Scientist: This site on a Bullifex TetR/AcrR family transcriptional regulator combines a strand, whose backbone needs hydrogen-bond partners, with helices bearing both greasy and charged side chains. How does a 63-residue minibinder accommodate that mixture?

The target is: MTKIDILNASISIISLEGFEKLTLSTLADKLGVKKASIYYYFSSKDEIILSLYENAKKILSRFTFNINFSLSSAEVLTAVYTHWEKIYNDKEFSLYLSLIEQRYMIDDEAFEIKNSLDLMIEAQSDAVIENLIERKKLFFPNKKLLSFLFSASAKESLKREESESFIEDFISSFSH

The starting binder is: MKKLKVIKLETFEEFLKLAEEFAKKFPDVGFNLPKEEDAKNGITFFRAFDEDGVLDLLIEVDK

Computed backbone of the complex, before any changes:
Amino acid sequence: MTKIDILNASISIISLEGFEKLTLSTLADKLGVKKASIYYYFSSKDEIILSLYENAKKILSRFTFNINFSLSSAEVLTAVYTHWEKIYNDKEFSLYLSLIEQRYMIDDEAFEIKNSLDLMIEAQSDAVIENLIERKKLFFPNKKLLSFLFSASAKESLKREESESFIEDFISSFSH
Amino acid sequence: MKKLKVIKLETFEEFLKLAEEFAKKFPDVGFNLPKEEDAKNGITFFRAFDEDGVLDLLIEVDK
């Protein structure tokens, strides 16, 4: 049993059963070990949670983005939205998103991570929309308004199960 | 709070130097660098976390 095994079991319990269900007892039971084995690595639930936030940050740092504007506006918009979908639907990171959504109003670390995701989407939307308009691949008088519409609606769509057509609908409405 | 640095570069050689410096400073940022043809006429985004918070690097290389 490793420190990583403890963290993976912890995030699984939090994601499936909720933050309050994670105790050293429930964790030991899930891992088939004594509580003493867990105490060797972590002295408290708070230490475990802080380590989970550090893991979330490390996972997020692995998601990089590159886009080339020789592509059509439809292809570029699809690519950036697909990048966001890949982050939100990642098997490993989505468990951490559950922790973050449960705790962002309580833990400064969760709030920081949640805010950084929102600002990433906003920054990438701004860059993509501005470049598409500059290259005359997208036409809209107010680029800041269009970027806001794209990023805000994308963030909502990423949270909903019924969002399969968002990117297609956005492209058909605004990309000519 | 989150820090965003937007950097506009003229050449791929400048991009490689900046990306190498960023990777040395933030070893947890691990991934394949884009090819020259993909970095030019485009944007590349890296994300790091340090003791002061989130640092995002958005790089645009001139065509």

Colleague: The structures and binding effects here are all computed, not measured. The binder starts with Ile43 and Phe45, on its second strand, pairing backbones with target Ile67 and Phe65. Each design modifies the running best, and only improvements carry forward.

Scientist: Does G30Y/R47M give the target a stronger partner than the starting binder?

Colleague: No, a weaker one is predicted. Binder loop residue Tyr30 rests against target Arg62. Binder Met47 touches target Leu60 and Met120 but lacks arginine's hydrogen bond to the Ser116 backbone. Either substitution could be responsible.

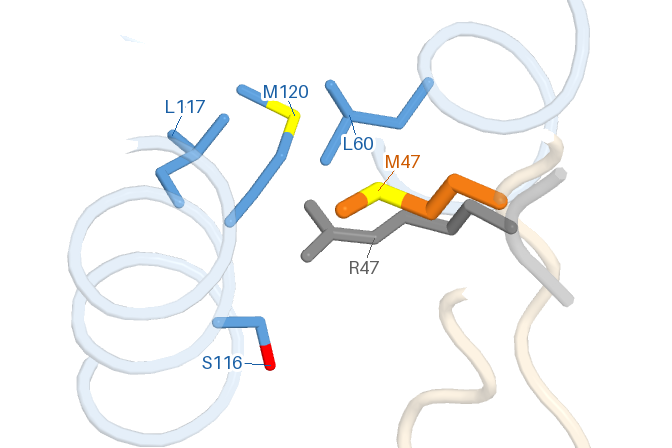
R47M near target Leu60, Ser116 and Met120, with the old side chain gray, the new one orange and target residues blue. The close-ups each come from a single predicted structure, whose polar contacts are dashed; the text goes by what most predictions agree on, which may be fewer bonds.

Scientist: Does F31I hurt binding?

Colleague: No, predicted binding is essentially unchanged. The smaller isoleucine only grazes target Thr64, where the loop's phenylalanine rests, suggesting that this contact contributes little.

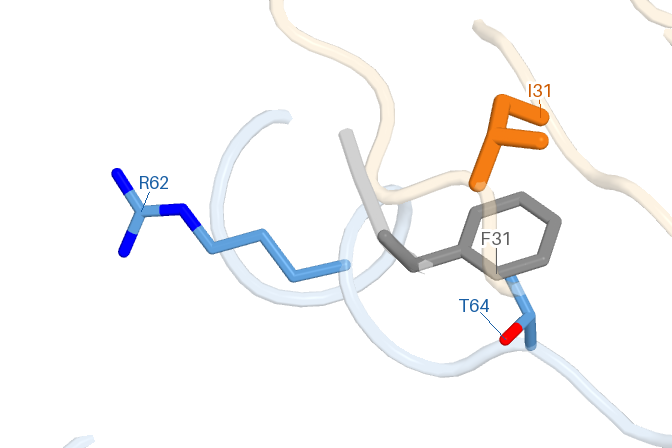
F31I beside target Arg62 and Thr64.

Scientist: If built, would F45T/R47Y beat the running best?

Colleague: Probably not; it is predicted to fall far short. No reliable pose emerges. Removing the ring that meets target Phe65, Met120 and Gln124 may be costly, but binder Arg47 is replaced too.

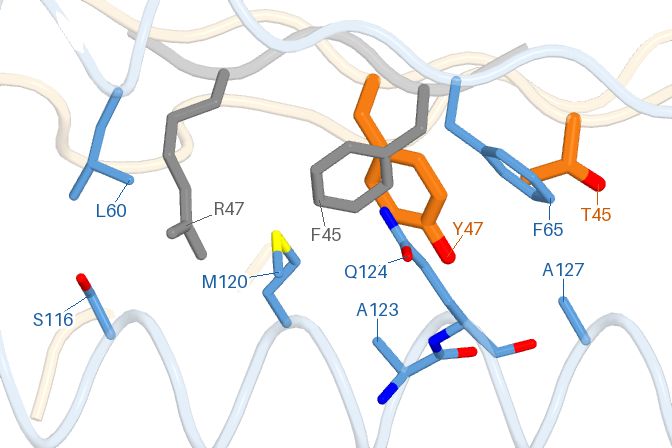
F45T/R47Y laid onto the earlier design's pose, near target Phe65, Ser116, Met120 and Gln124.

Scientist: Does D28Y/P34V compromise binding?

Colleague: Yes, in the prediction. These loop positions still touch target Lys58 and Asn66, respectively, so contacts don't explain it. Losing a negative charge beside the lysine might matter.

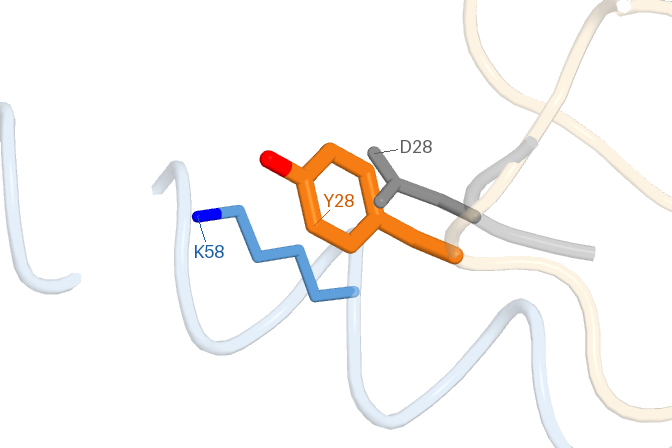
D28Y beside target Lys58.

Scientist: Is N41V a favourable change?

Colleague: No, it is predicted to be strongly unfavourable, leaving the binder's placement uncertain. Binder loop residue Asn41 pairs backbones with target Phe69 and hydrogen-bonds to Arg135. Valine lacks the polar amide, which may unsettle this end of the interface.

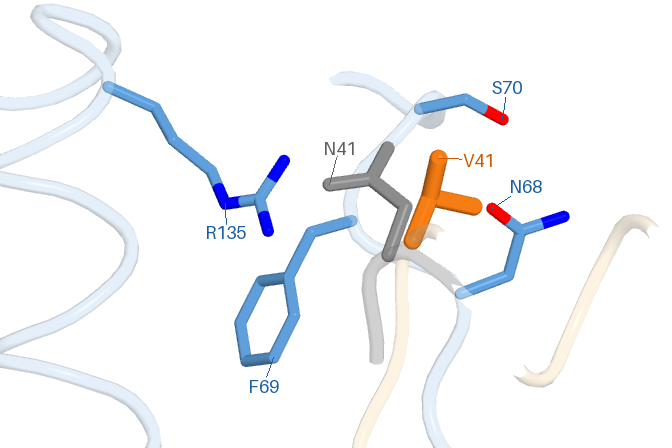
N41V near target Asn68, Phe69 and Arg135.

Scientist: Does K8T/E60Y make a stronger partner?

Colleague: Yes, a far stronger one by prediction, and it becomes the running best. Neither new strand residue steadily touches the target, so the effect may be indirect. Binder Glu60 only skims target Asn131 and Arg135 beforehand. Elsewhere, binder Leu4 now meets target Leu119, and binder Val29 reaches target Lys58 and Arg62.

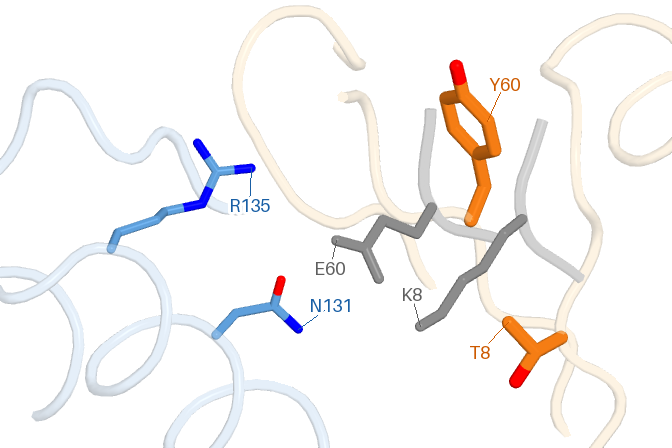
K8T/E60Y, with target Asn131 and Arg135.

Scientist: Does F26R hurt binding?

Colleague: No, it is predicted to help, and it joins the running best. Where phenylalanine makes no lasting contact, arginine reaches from the binder loop into a salt bridge with target Glu54. That attraction apparently outweighs repulsion from target Lys58.

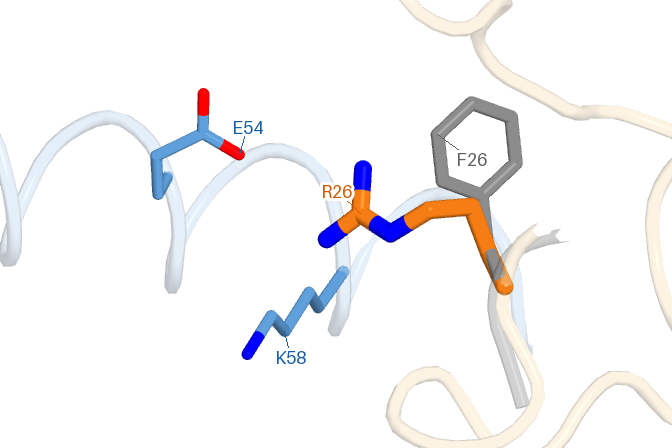
F26R near target Glu54 and Lys58.

Scientist: Would D38Q/L55K beat the running best?

Colleague: Probably not; it is expected to fall short. Binder position 38 only brushes target Asn66 either way. On the binder's third strand, Lys55 loses leucine's contact with target Ser116 and puts positive charge beside target Lys57, plausibly a poor match.

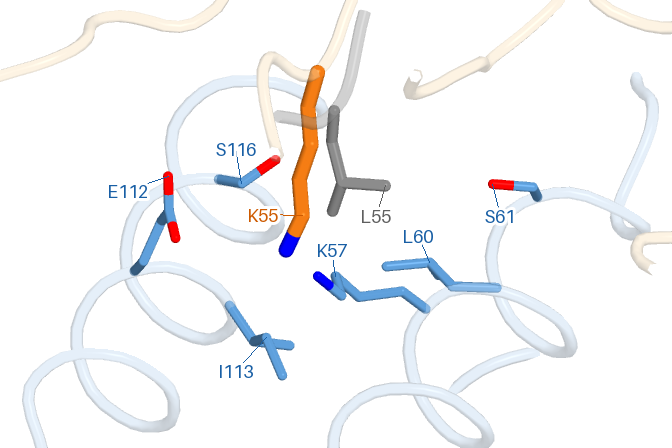
L55K near target Lys57 and Ser116.

Scientist: Does F31Q/I59L compromise binding?

Colleague: Yes, modelled binding weakens. Binder Gln31 adds a hydrogen bond to target Ser61's backbone, and binder position 59 still touches target Ala127. However, binder Leu4 trades target Leu119 and Met120 for Asn115, perhaps sacrificing hydrophobic burial.

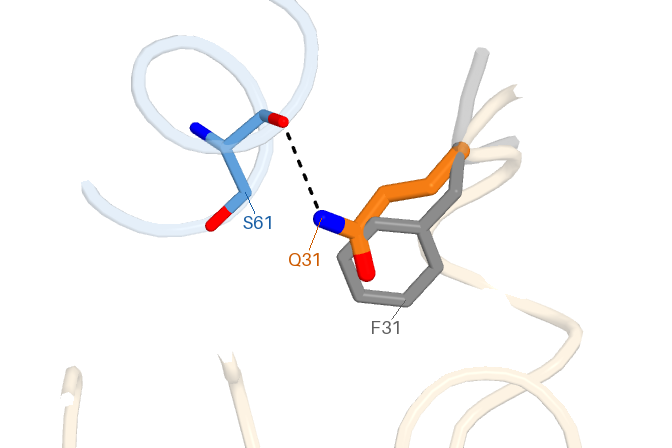
F31Q beside target Ser61.

Scientist: Is G42Y/L55T favourable?

Colleague: No, the prediction is far worse. Binder Tyr42 lies against target Asn66, Ile67 and Asn68, a stretch glycine hardly reaches, but binder Lys40 and Asn41 lose hydrogen bonds to target Asn68, possibly through crowding. Binder Thr55 also gives up contact with target Lys57.

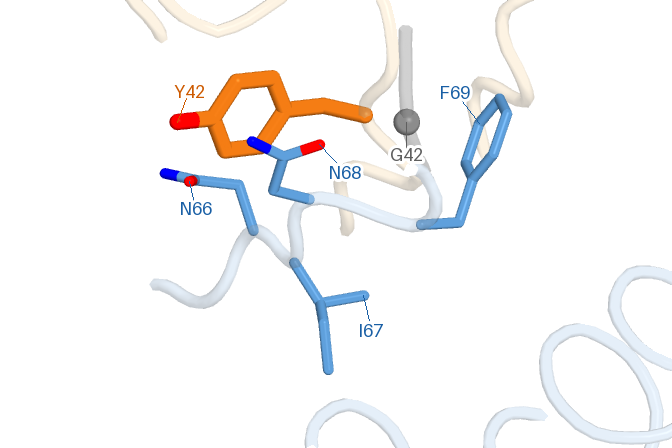
G42Y along target Asn66, Ile67, Asn68 and Phe69.

Scientist: Does V29F/I43F give the target a stronger partner?

Colleague: No, a much weaker one is predicted. Binder Phe29 adds contact with target Lys57. Binder Phe43 keeps its backbone pairing but exchanges target Val128 and Asn131 for Phe65 and Gln124. Either ring may be too bulky.

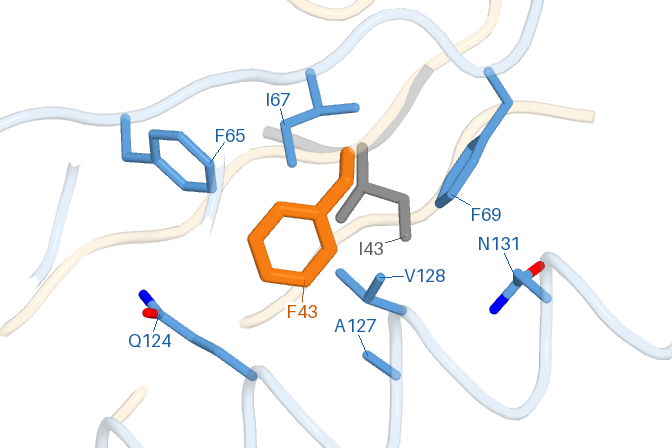
I43F among target Phe65, Ile67, Phe69, Ala127 and Val128.

Scientist: Does G30D/F49A hurt binding?

Colleague: Yes, it hurts predicted binding. Binder position 30 still only grazes target Arg62. On the second strand, alanine removes most of binder Phe49's contact with target Lys57, Lys58 and Ser61, a plausible cost that this pair cannot isolate.

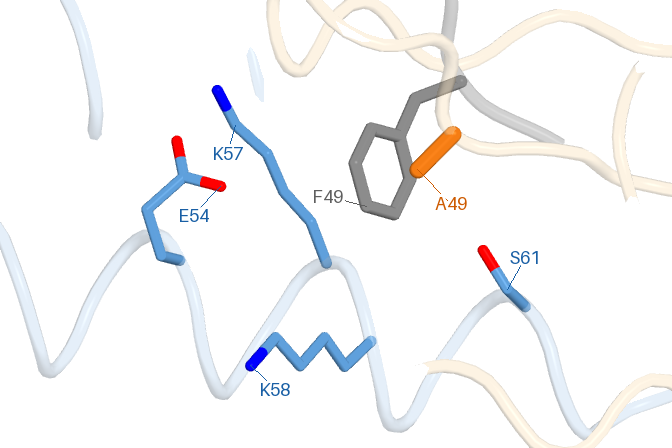
F49A near target Lys57, Lys58 and Ser61.

Scientist: If built, would F31Y beat the running best?

Colleague: Probably not; they are predicted to be even. Both rings lean on target Ser61, and the added hydroxyl finds no hydrogen-bond partner on the target.

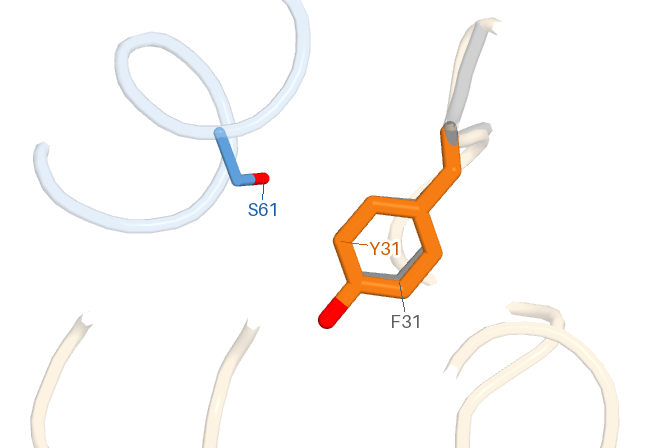
F31Y beside target Ser61.

Scientist: Does V29I/R47P compromise binding?

Colleague: No, it is a predicted improvement, and both substitutions enter the running best. Binder Ile29 keeps valine's contacts with target Lys58 and Arg62. Binder Pro47 retains target Met120 while exchanging Leu60 for Ser61 and Phe63, and binder Asn32 and Phe46 now reach target Thr64. A compact, uncharged ring may suit this partly greasy spot, though isoleucine could contribute too.

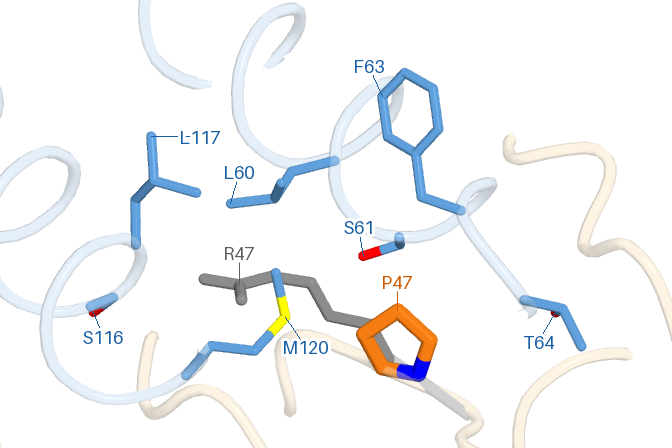
R47P near target Leu60, Ser61, Phe63 and Met120.

Scientist: Is M1N/V61I favourable?

Colleague: It is neutral in the prediction. The binder's first residue swaps contact with target Phe111 for a backbone hydrogen bond to Asn115. Binder Ile61, like valine, rests on target Asn131.

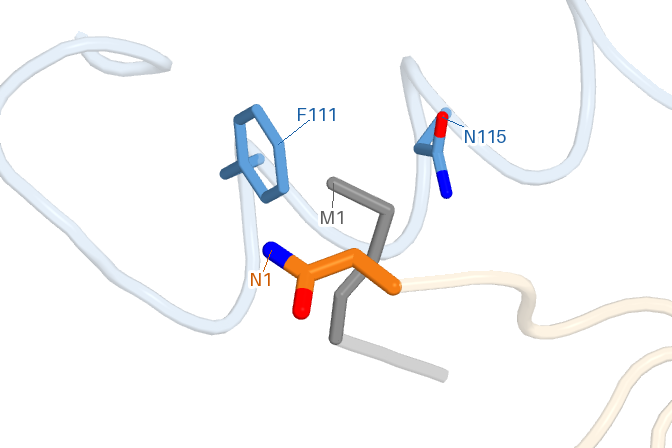
M1N near target Phe111 and Asn115.

Scientist: Does F49I make a stronger partner?

Colleague: No, a weaker one is expected. Binder Ile49 keeps target Lys57 and the backbone hydrogen bond to Ser61, but loses Leu60 and Ser116. The broad ring probably spans this patch better than a branched chain.

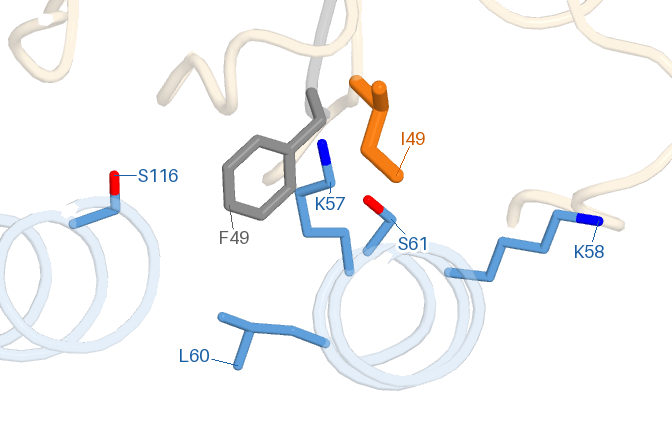
F49I among target Lys57, Leu60, Ser61 and Ser116.

Scientist: Does K2L/F49L hurt binding?

Colleague: Yes, predicted binding suffers badly. Neither leucine holds a steady contact, whereas binder Lys2 meets target Glu112 and binder Phe49 covers target Lys57, Leu60 and Ser116. Binder Ile29 and Phe31 lose contacts too, suggesting a wider shift.

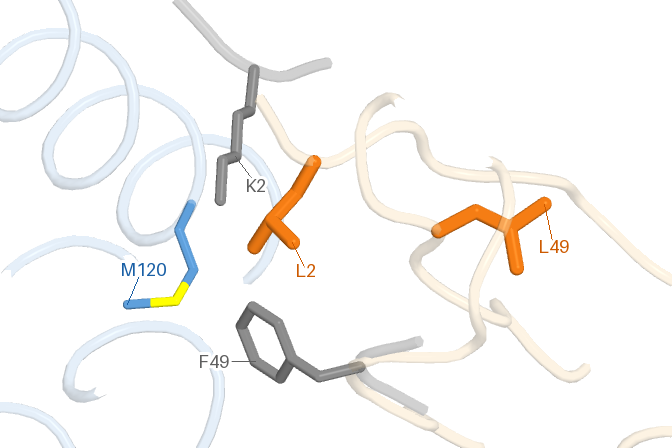
K2L/F49L with target Met120, the old binder laid onto the new pose.

Scientist: Would L4Y/D28L beat the running best?

Colleague: Probably not; computed binding falls far short. Binder Tyr4 keeps target Leu119 but loses Met120, while binder Leu28 cannot form aspartate's salt bridge with target Lys58. Both loop changes may contribute.

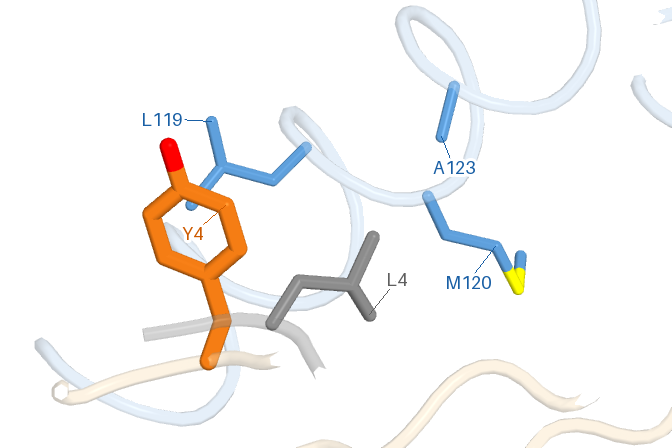
L4Y near target Leu119, Met120 and Ala123.

Scientist: Does N32T/F45R compromise binding?

Colleague: Yes, severely in the prediction. Binder Thr32 loses the loop's hydrogen bonds to target Arg62 and Thr64. Binder Arg45 gains hydrogen bonds to target Phe63, His83 and Gln124 but abandons Ala127 and Val128. Those bonds may not repay placing a charge in greasy surroundings, although neither substitution is isolated.

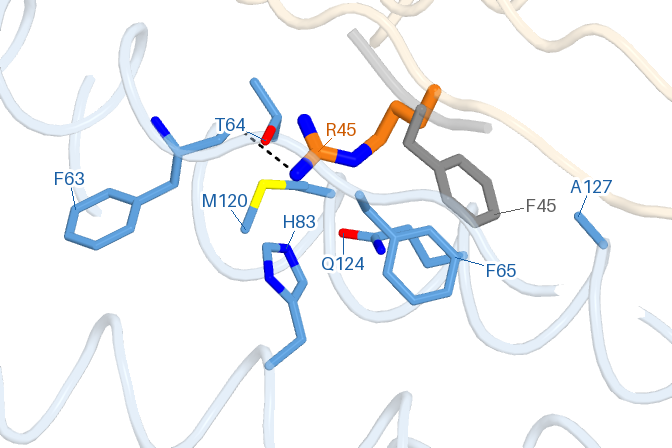
F45R among target Phe63, Phe65, His83 and Gln124.

Scientist: Which design comes out best overall?

Colleague: K8T/F26R/V29I/R47P/E60Y, with a confidently modelled interface and far better predicted binding than the start.

Its sequence is: MKKLKVITLETFEEFLKLAEEFAKKRPDIGFNLPKEEDAKNGITFFPAFDEDGVLDLLIYVDK

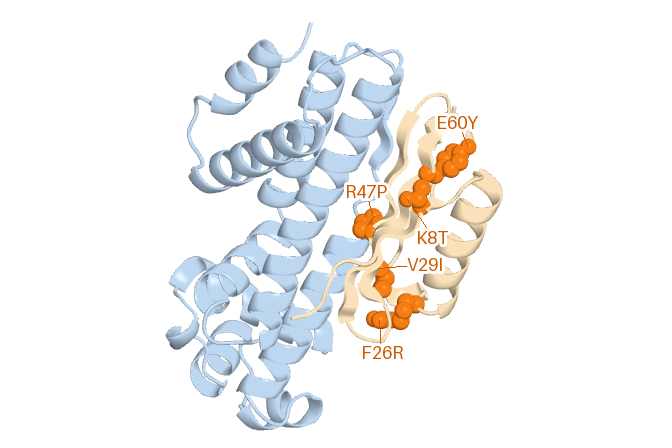
The final complex, with the target pale blue, the binder pale orange and side chains that differ from the start as orange spheres.

Scientist: What does this target want from a binder?

Colleague: The predictions favour a binder strand paired with target Phe65 and Ile67, carrying branched Ile43 and aromatic Phe45 against the hydrophobic surface around target Ala127. At one end they favour polar binder Asn41, bonding to target Asn68, Phe69 and Arg135. At the other they favour binder Phe49's ring across target Lys57, Leu60 and Ser116. Single substitutions support those two end positions, while the evidence for positions 43 and 45 comes from pairs.

Around this core, the favoured binder sets nonpolar Leu4, Pro47 and Leu55 against target Met120, and offers Asp28 to target Lys58 and Asn32 to target Arg62. Binder Arg26 is predicted to help, although its salt bridge is absent from the final model.

The predictions argue against replacing binder Asn41's amide or Phe49's ring with aliphatic groups. More tentatively, they discourage aromatic bulk at binder positions 42 and 43, polar side chains at 45 and 55, and losing the negative charge at 28.